Client: The target is the putative RNase YutE: MYFVDRSKIEKTLGFFEHQLALFDSQTDWQSEIGELALQRIGHLLIECILDTGNDMIDGFIMRDPGSYDDIMDILVDEKVVTEKEGDELKKLIAYRKTLVQQYLLADSGELYRLIKAHQTALQDFPKRIRSYLETELGPVSAFK

The starting nanobody is: EVQLVESGGGLVQAGGSLRLSCVASGITISNAFMAWYRQPPGNERDWVATIIGNVPAYADSVKGRFTVSRDNAKNTLYLQMNSLEPEDTATYYCWDFKDNIWGQGTLVTVSS

Predicted structure:
């Protein structure tokens, strides 16, 4: 029996979709506040992907990840996402260390270009997760 | 008890318009993080639009055609759907992020 917290995953995906929509709604992030907002959005996108990935791995009893990159590799191996999508998402995930631990080195222009370059993979990620959940667990109940 | 109740769905011809309503009870939706999703027959639930406060965001497939808004006095979220296409046929759901509560859905059928 799987231990998938489907409600938590859907909440994380809804938050992720909104963060991505906020990114897409703005083109000018050059002010000091704008750069901080962009960095936080990028950080939240990464965290949502990693949290969703961990919830999938734990809930479906997949192999244990050894690193953040390994989370994507597991999702690729289990055919949750495509290999191309996994490779693209790992490039964004790699920026997590800069945002969290090396924040004096964070470059909002580089982050903007990174998110933009992989925007389709980001947009498709919730669809891939939901498709896998539907296939393995059946449709989401309208009341819960 | 917290409830979200969608209404306003129905049958409409391509190019037509509908306005969906989502009435909230047991919670106040002013400034809340609310969204519209839809589930086409035989497919997964797709994001349509989000609103936080007065700031909306839209899926690419509905941009320029759909408008999300809310009426705080009526505790109601709206989705104005214009220039409807057969591909918009789906059950439409209202969603509240904070409590992770979904409505029962309202069916929209767009005929060609």
């Amino acid at each position: 029996m799987y231990f998938v917290d489907r409600s938590k995953i859907e909440k994380t995906l809804g938050f992720f979709e909104h963060q991505l929509a906020l990114f897409d709604s703005q083109t000018d992030w050059q002010s000091e506040i704008g750069e901080l907002a962009l960095q936080r959005i990028g950080h939240l996108l990464i965290e949502c992907i990693l949290d969703t990935g961990n919830d999938m791995i734990d809930g479906f009893i997949m192999r244990d990840p050894g690193s953040y990159d390994d989370i994507m590799d597991i999702l690729v191996d289990e055919k949750v996402v495509t290999e191309k999508e996994g490779d693209e998402l790992k490039k964004l995930i790699a920026y997590r260390k800069t945002l969290v631990q090396q924040y004096l080195l964070a470059d909002s222009g580089e982050l903007y270009r990174l998110i933009k370059a992989h925007q389709t993979a980001l947009q498709d990620f919730p669809k891939r997760i939901r498709s896998y959940l539907e296939t393995e667990l059946g449709p989401v109940s309208a009341f819960k | 008890e917290v409830q979200l109740v969608e209404s306003g769905g129905g049958l409409v011809q391509a190019g037509g318009s509908l306005r969906l309503s989502c009435v909230a009870s047991g919670i106040t939706i002013s400034n809340a993080f609310m969204a519209w999703y839809r589930q086409p027959p035989g497919n997964e639930r797709d994001w349509v639009a989000t609103i936080i406060g007065n700031v909306p965001a839209y899926a690419d497939s509905v941009k320029g055609r759909f408008t999300v808004s809310r009426d705080n006095a009526k505790n109601t979220l709206y989705l104005q759907m214009n220039s409807l296409e057969p591909e918009d046929t789906a059950t439409y759901y209202c969603w509240d992020f904070k409590d992770n509560i979904w409505g029962q859905g309202t069916l929209v059928t767009v005929s060609s």

Where do they meet?

Consultant: On a mostly helical surface, including target residues S7 to S25 and Q123 to E134. Numbering is sequential along each chain, without an antibody scheme. The structures, like every gain, loss or tie discussed here, are computed rather than measured.

The binder's CDR1 sets F33 against target F15 and H18. In CDR2, T50 and I52 also meet H18, and A57 touches A21. From CDR3, W95, F97 and K98 gather around target K11, while N100 hydrogen-bonds to S7. Framework residues Y37 and W47 contact target E17.

Client: Each round alters the template, meaning the best design so far. What does A57->I do?

Consultant: It is predicted to be tolerated, without gain, so the template stays. Isoleucine keeps the contact with target A21 and extends to L22. Elsewhere, binder Q39 gains a hydrogen bond to target E134, while binder K63 loses its salt bridge to D24. These changes may offset each other.

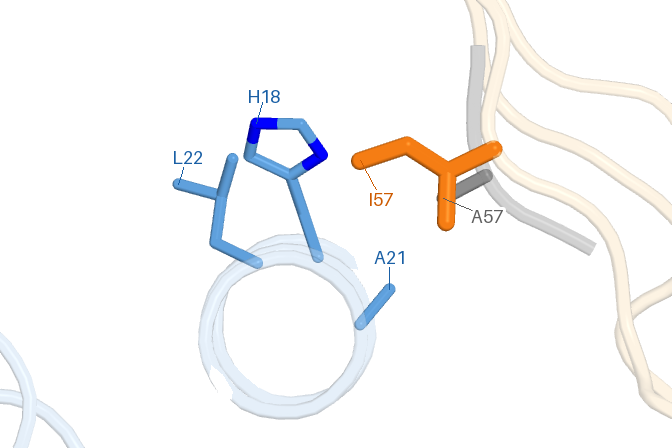
A57->I beside target H18, A21 and L22, with the old side chain gray, the new one orange and target residues blue. These views use one predicted model apiece and draw its polar contacts as dashes; only those that persist from model to model count as bonds in the text.

Client: What about T50->F?

Consultant: That ranks lower and is dropped. Threonine rests against target H18, whereas the phenylalanine variant has no reliable placement, leaving no new contacts to read. A large ring may not fit here.

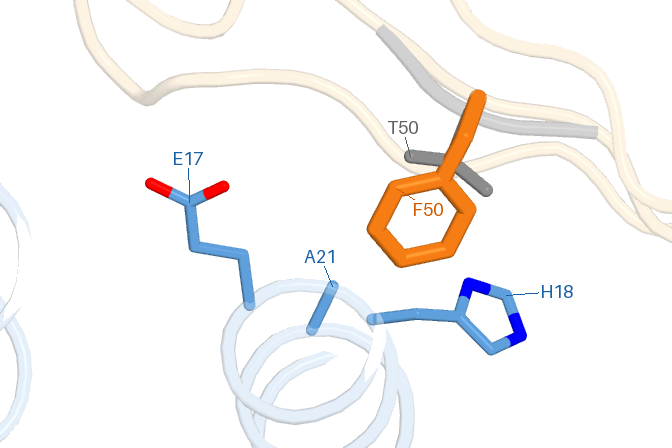
T50->F laid onto the template's pose, near target E17, H18 and A21.

Client: And F33->H, in CDR1?

Consultant: Predicted binding is about the same, and F33 stays. Phenylalanine lies against target F15 and H18, while the smaller, more polar histidine only grazes H18. Those ring contacts seem to be partly dispensable.

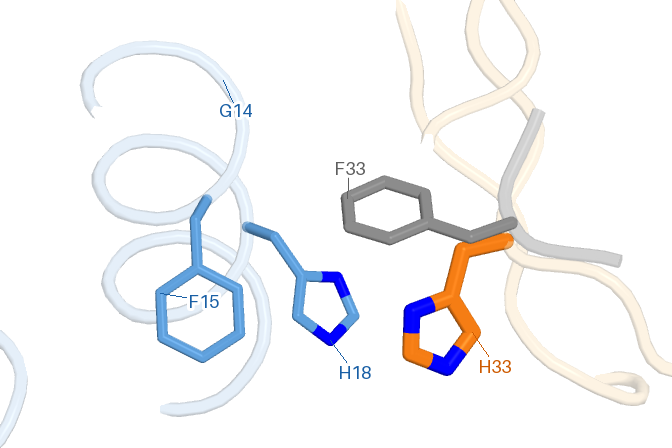
F33->H with target G14, F15 and H18.

Client: How does F33->Y compare?

Consultant: It is predicted to bind worse, so the template is unchanged. Tyrosine adds just a hydroxyl to the ring that meets target F15 and H18, yet the complex becomes uncertain. Since histidine is tolerated, extra length is a likelier problem than polarity alone.

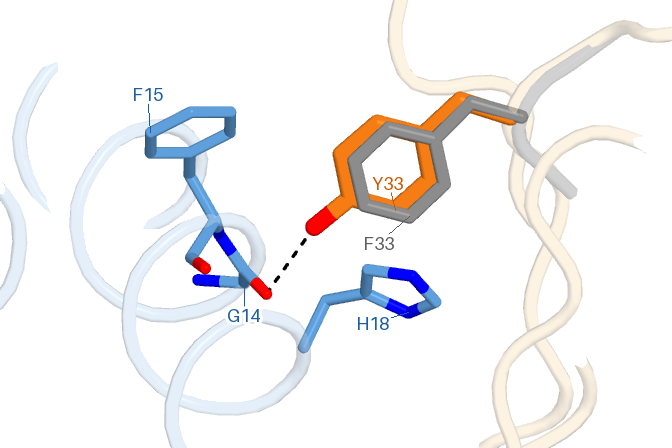
F33->Y with target G14, F15 and H18.

Client: What happens with F97->W, in CDR3?

Consultant: The modelled interface deteriorates, and F97 is kept. Its ring sits against target K11 and F15, where it can cover both lysine's hydrocarbon stem and an aromatic neighbor. Tryptophan yields no dependable arrangement, perhaps because its double ring is too broad.

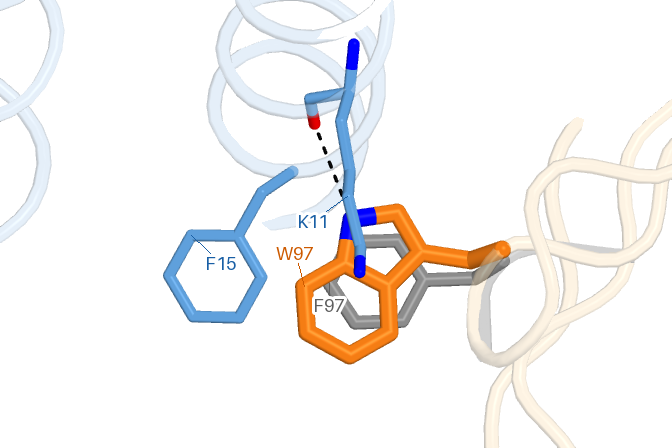
F97->W near target K11 and F15.

Client: Back in CDR2, T50->N?

Consultant: Predicted binding is weaker, so threonine remains. The model cannot place this variant with confidence. Asparagine is close to threonine in size, which suggests that shape or the methyl group also matters beside target H18.

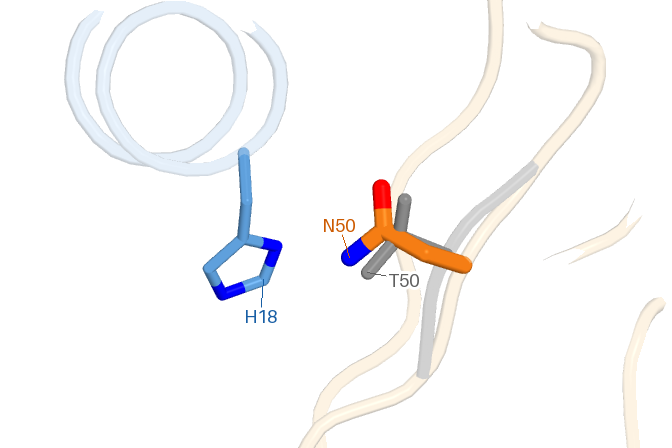
T50->N superimposed on the template's pose at target H18.

Client: What is the effect of K98->W?

Consultant: The substitution is predicted to be damaging and is set aside. Binder K98 makes a backbone hydrogen bond to target K11. Tryptophan could in principle keep that, but the variant's position is unresolved. Its bulk might disturb CDR3, though the contacts don't show why.

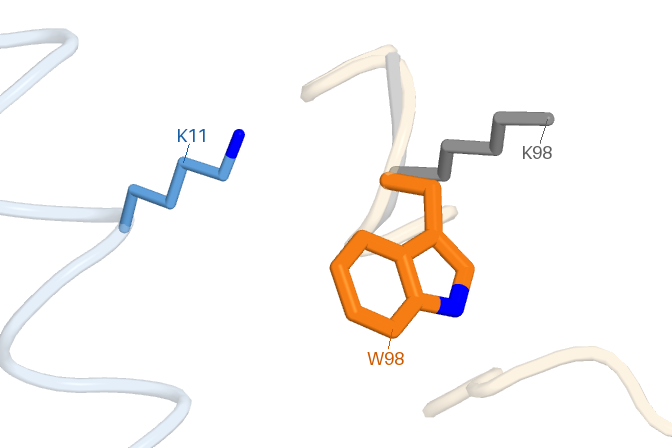
K98->W next to target K11.

Client: And T50->L?

Consultant: It ranks lower, and the template stands. No trustworthy complex emerges to compare with threonine's contact on target H18. Aromatic, amide and aliphatic replacements all lose ground, so the spot seems to suit threonine's compact, early-branching shape.

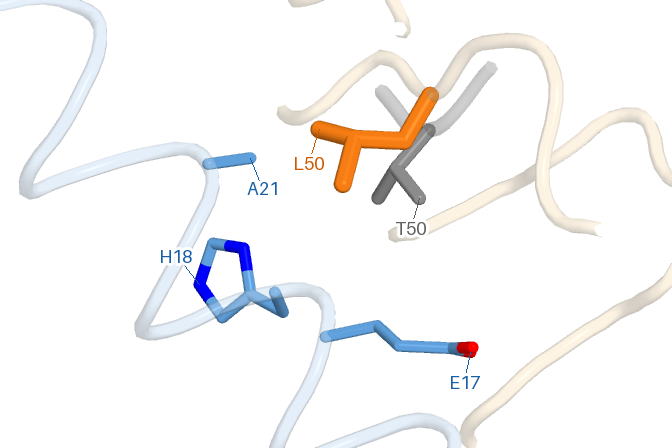
T50->L among target E17, H18 and A21.

Client: How does N100->L fare?

Consultant: The design is predicted to bind worse and is discarded. Binder N100 hydrogen-bonds to both the backbone and side chain of target S7. Leucine's side chain can do neither, and its variant has no settled geometry. It may be too greasy or bulky for this polar spot.

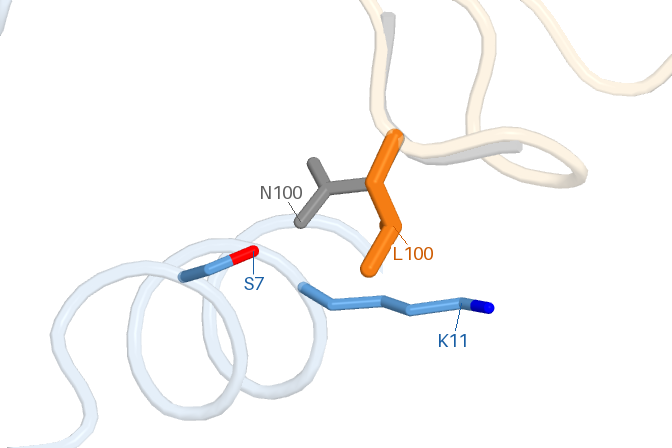
N100->L overlaid on the template's pose, near target S7 and K11.

Client: What about N100->S?

Consultant: The modelled interface improves, and this becomes the template. Serine gives up both hydrogen bonds to target S7 and rests against K11, so those bonds appear not to be essential. Binder Y37 gains a hydrogen bond to target R130, and binder W95 and W102 reach E10, although W95 leaves G14. A smaller polar residue may let the binder settle differently.

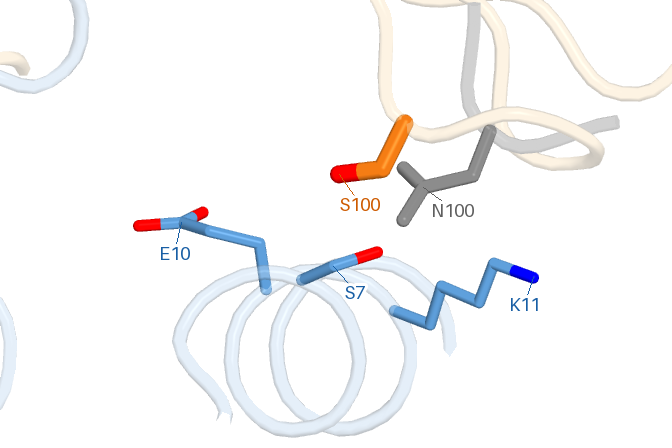
N100->S with target S7, E10 and K11.

Client: On that template, A57->L?

Consultant: Predicted binding is much stronger, and the template now carries N100->S + A57->L. In the previous template, alanine touches only target H18. Leucine spans H18, A21 and L22, plausibly covering a nonpolar patch that alanine leaves open.

Binder F33, Y37 and E44 also gain contact with target H18, E17 and K127, respectively. Binder D60 loses a hydrogen bond to Q123, and W95 moves off E10. Leucine's shape may fit better than isoleucine's, but that earlier round uses a different template, so the comparison is imperfect.

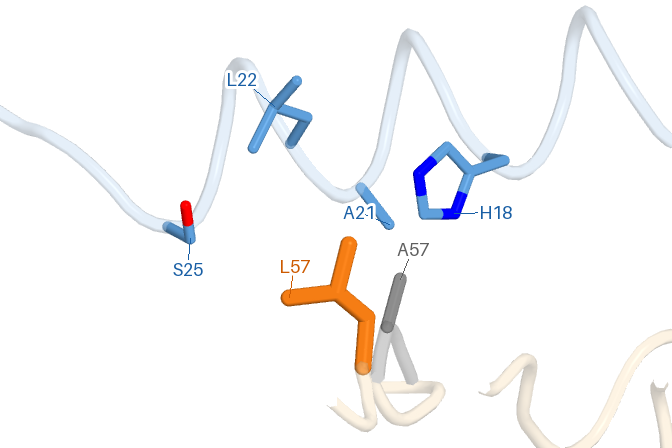
A57->L facing target H18, A21, L22 and S25.

Client: What does F97->R do?

Consultant: It ranks far lower, so phenylalanine stays. The ring against target K11 and F15 is gone, and no credible binding arrangement replaces it. Arginine's positive charge may be unwelcome beside K11. With tryptophan also unfavorable, both size and nonpolar character seem to count.

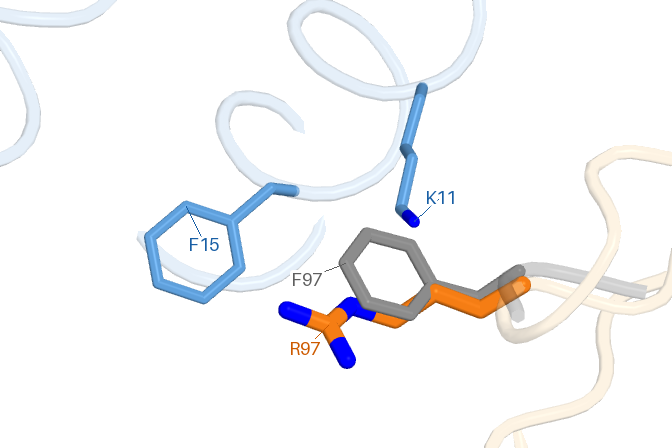
F97->R placed on the template's pose beside target K11 and F15.

Client: And L57->W?

Consultant: The modelled interface deteriorates sharply, and leucine is retained. Its contacts with target H18, A21 and L22 give way to an uncertain complex. The patch probably accommodates a medium aliphatic chain more easily than a rigid double ring.

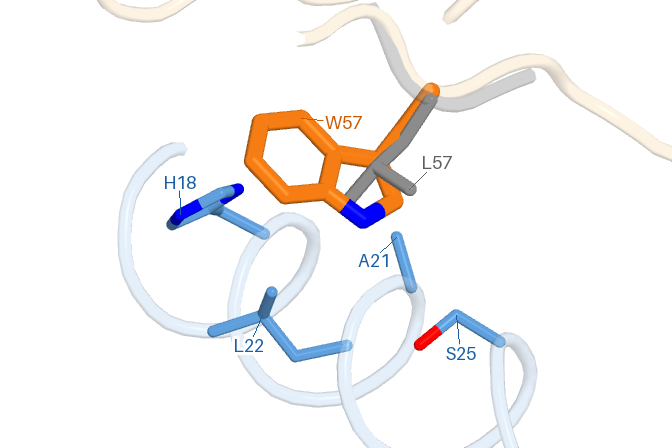
L57->W near target H18, A21, L22 and S25.

Client: How about I52->K, also in CDR2?

Consultant: That is predicted to be advantageous and joins the template. Both residues lie against target H18, and no new salt bridge or hydrogen bond appears, so the contacts don't explain the gain. Lysine might keep the contact through its stem while offering its charged tip to water.

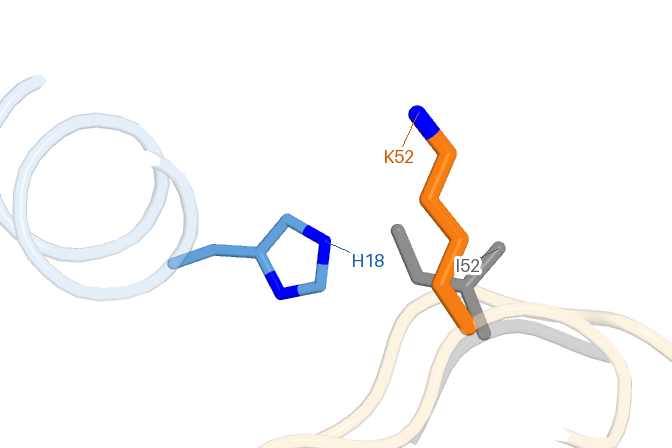
I52->K alongside target H18.

Client: What comes of K98->Q?

Consultant: The ranking is essentially level, so K98 stays. Glutamine preserves the backbone hydrogen bond to target K11, suggesting that lysine's charge is unnecessary. Elsewhere, target D24 gains a salt bridge with binder K63 but also comes close to the like charge of binder D60.

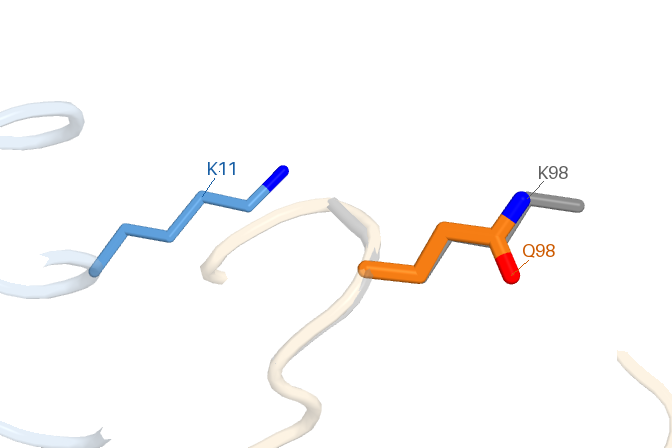
K98->Q at target K11.

Client: Which design comes out best overall?

Consultant: The one with N100->S + A57->L + I52->K: EVQLVESGGGLVQAGGSLRLSCVASGITISNAFMAWYRQPPGNERDWVATIKGNVPLYADSVKGRFTVSRDNAKNTLYLQMNSLEPEDTATYYCWDFKDSIWGQGTLVTVSS

It ranks far higher than the start, with a confidently modelled interface. In this complex, binder S100 hydrogen-bonds to the backbone of target S7, and binder T50 to H18, which may help explain the preference for threonine.

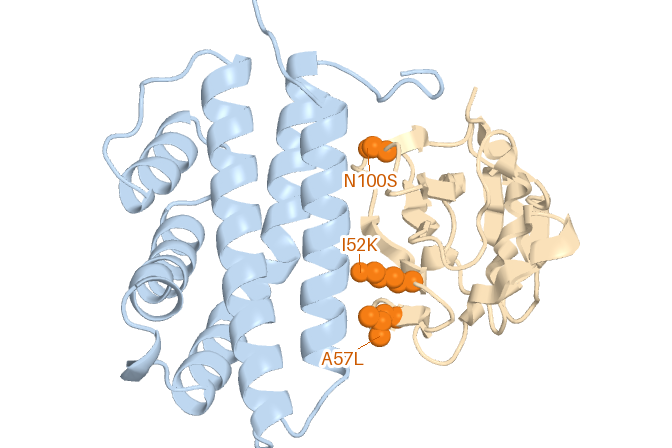
The whole final complex, with the target pale blue, the binder pale orange and side chains that differ from the start as orange spheres.

Client: So what does this target want from a binder?

Consultant: The predictions favor close-fitting side chains along the target helix from S7 to L22. Around H18, they favor binder leucine at 57 reaching A21 and L22, threonine at 50, lysine over isoleucine at 52, and phenylalanine or histidine at 33. Toward K11 and F15, they favor phenylalanine at 97. Small, polar serine suits 100, and either lysine or glutamine serves at 98, where the hydrogen bond involves backbone.

Binder W95 and framework residues Y37, Q39, E44, R45, W47 and W102 complete the interface, though no round tests them. The predictions argue against tryptophan at 57, 97 or 98, tyrosine at 33, arginine at 97, leucine at 100, and phenylalanine, asparagine or leucine at 50.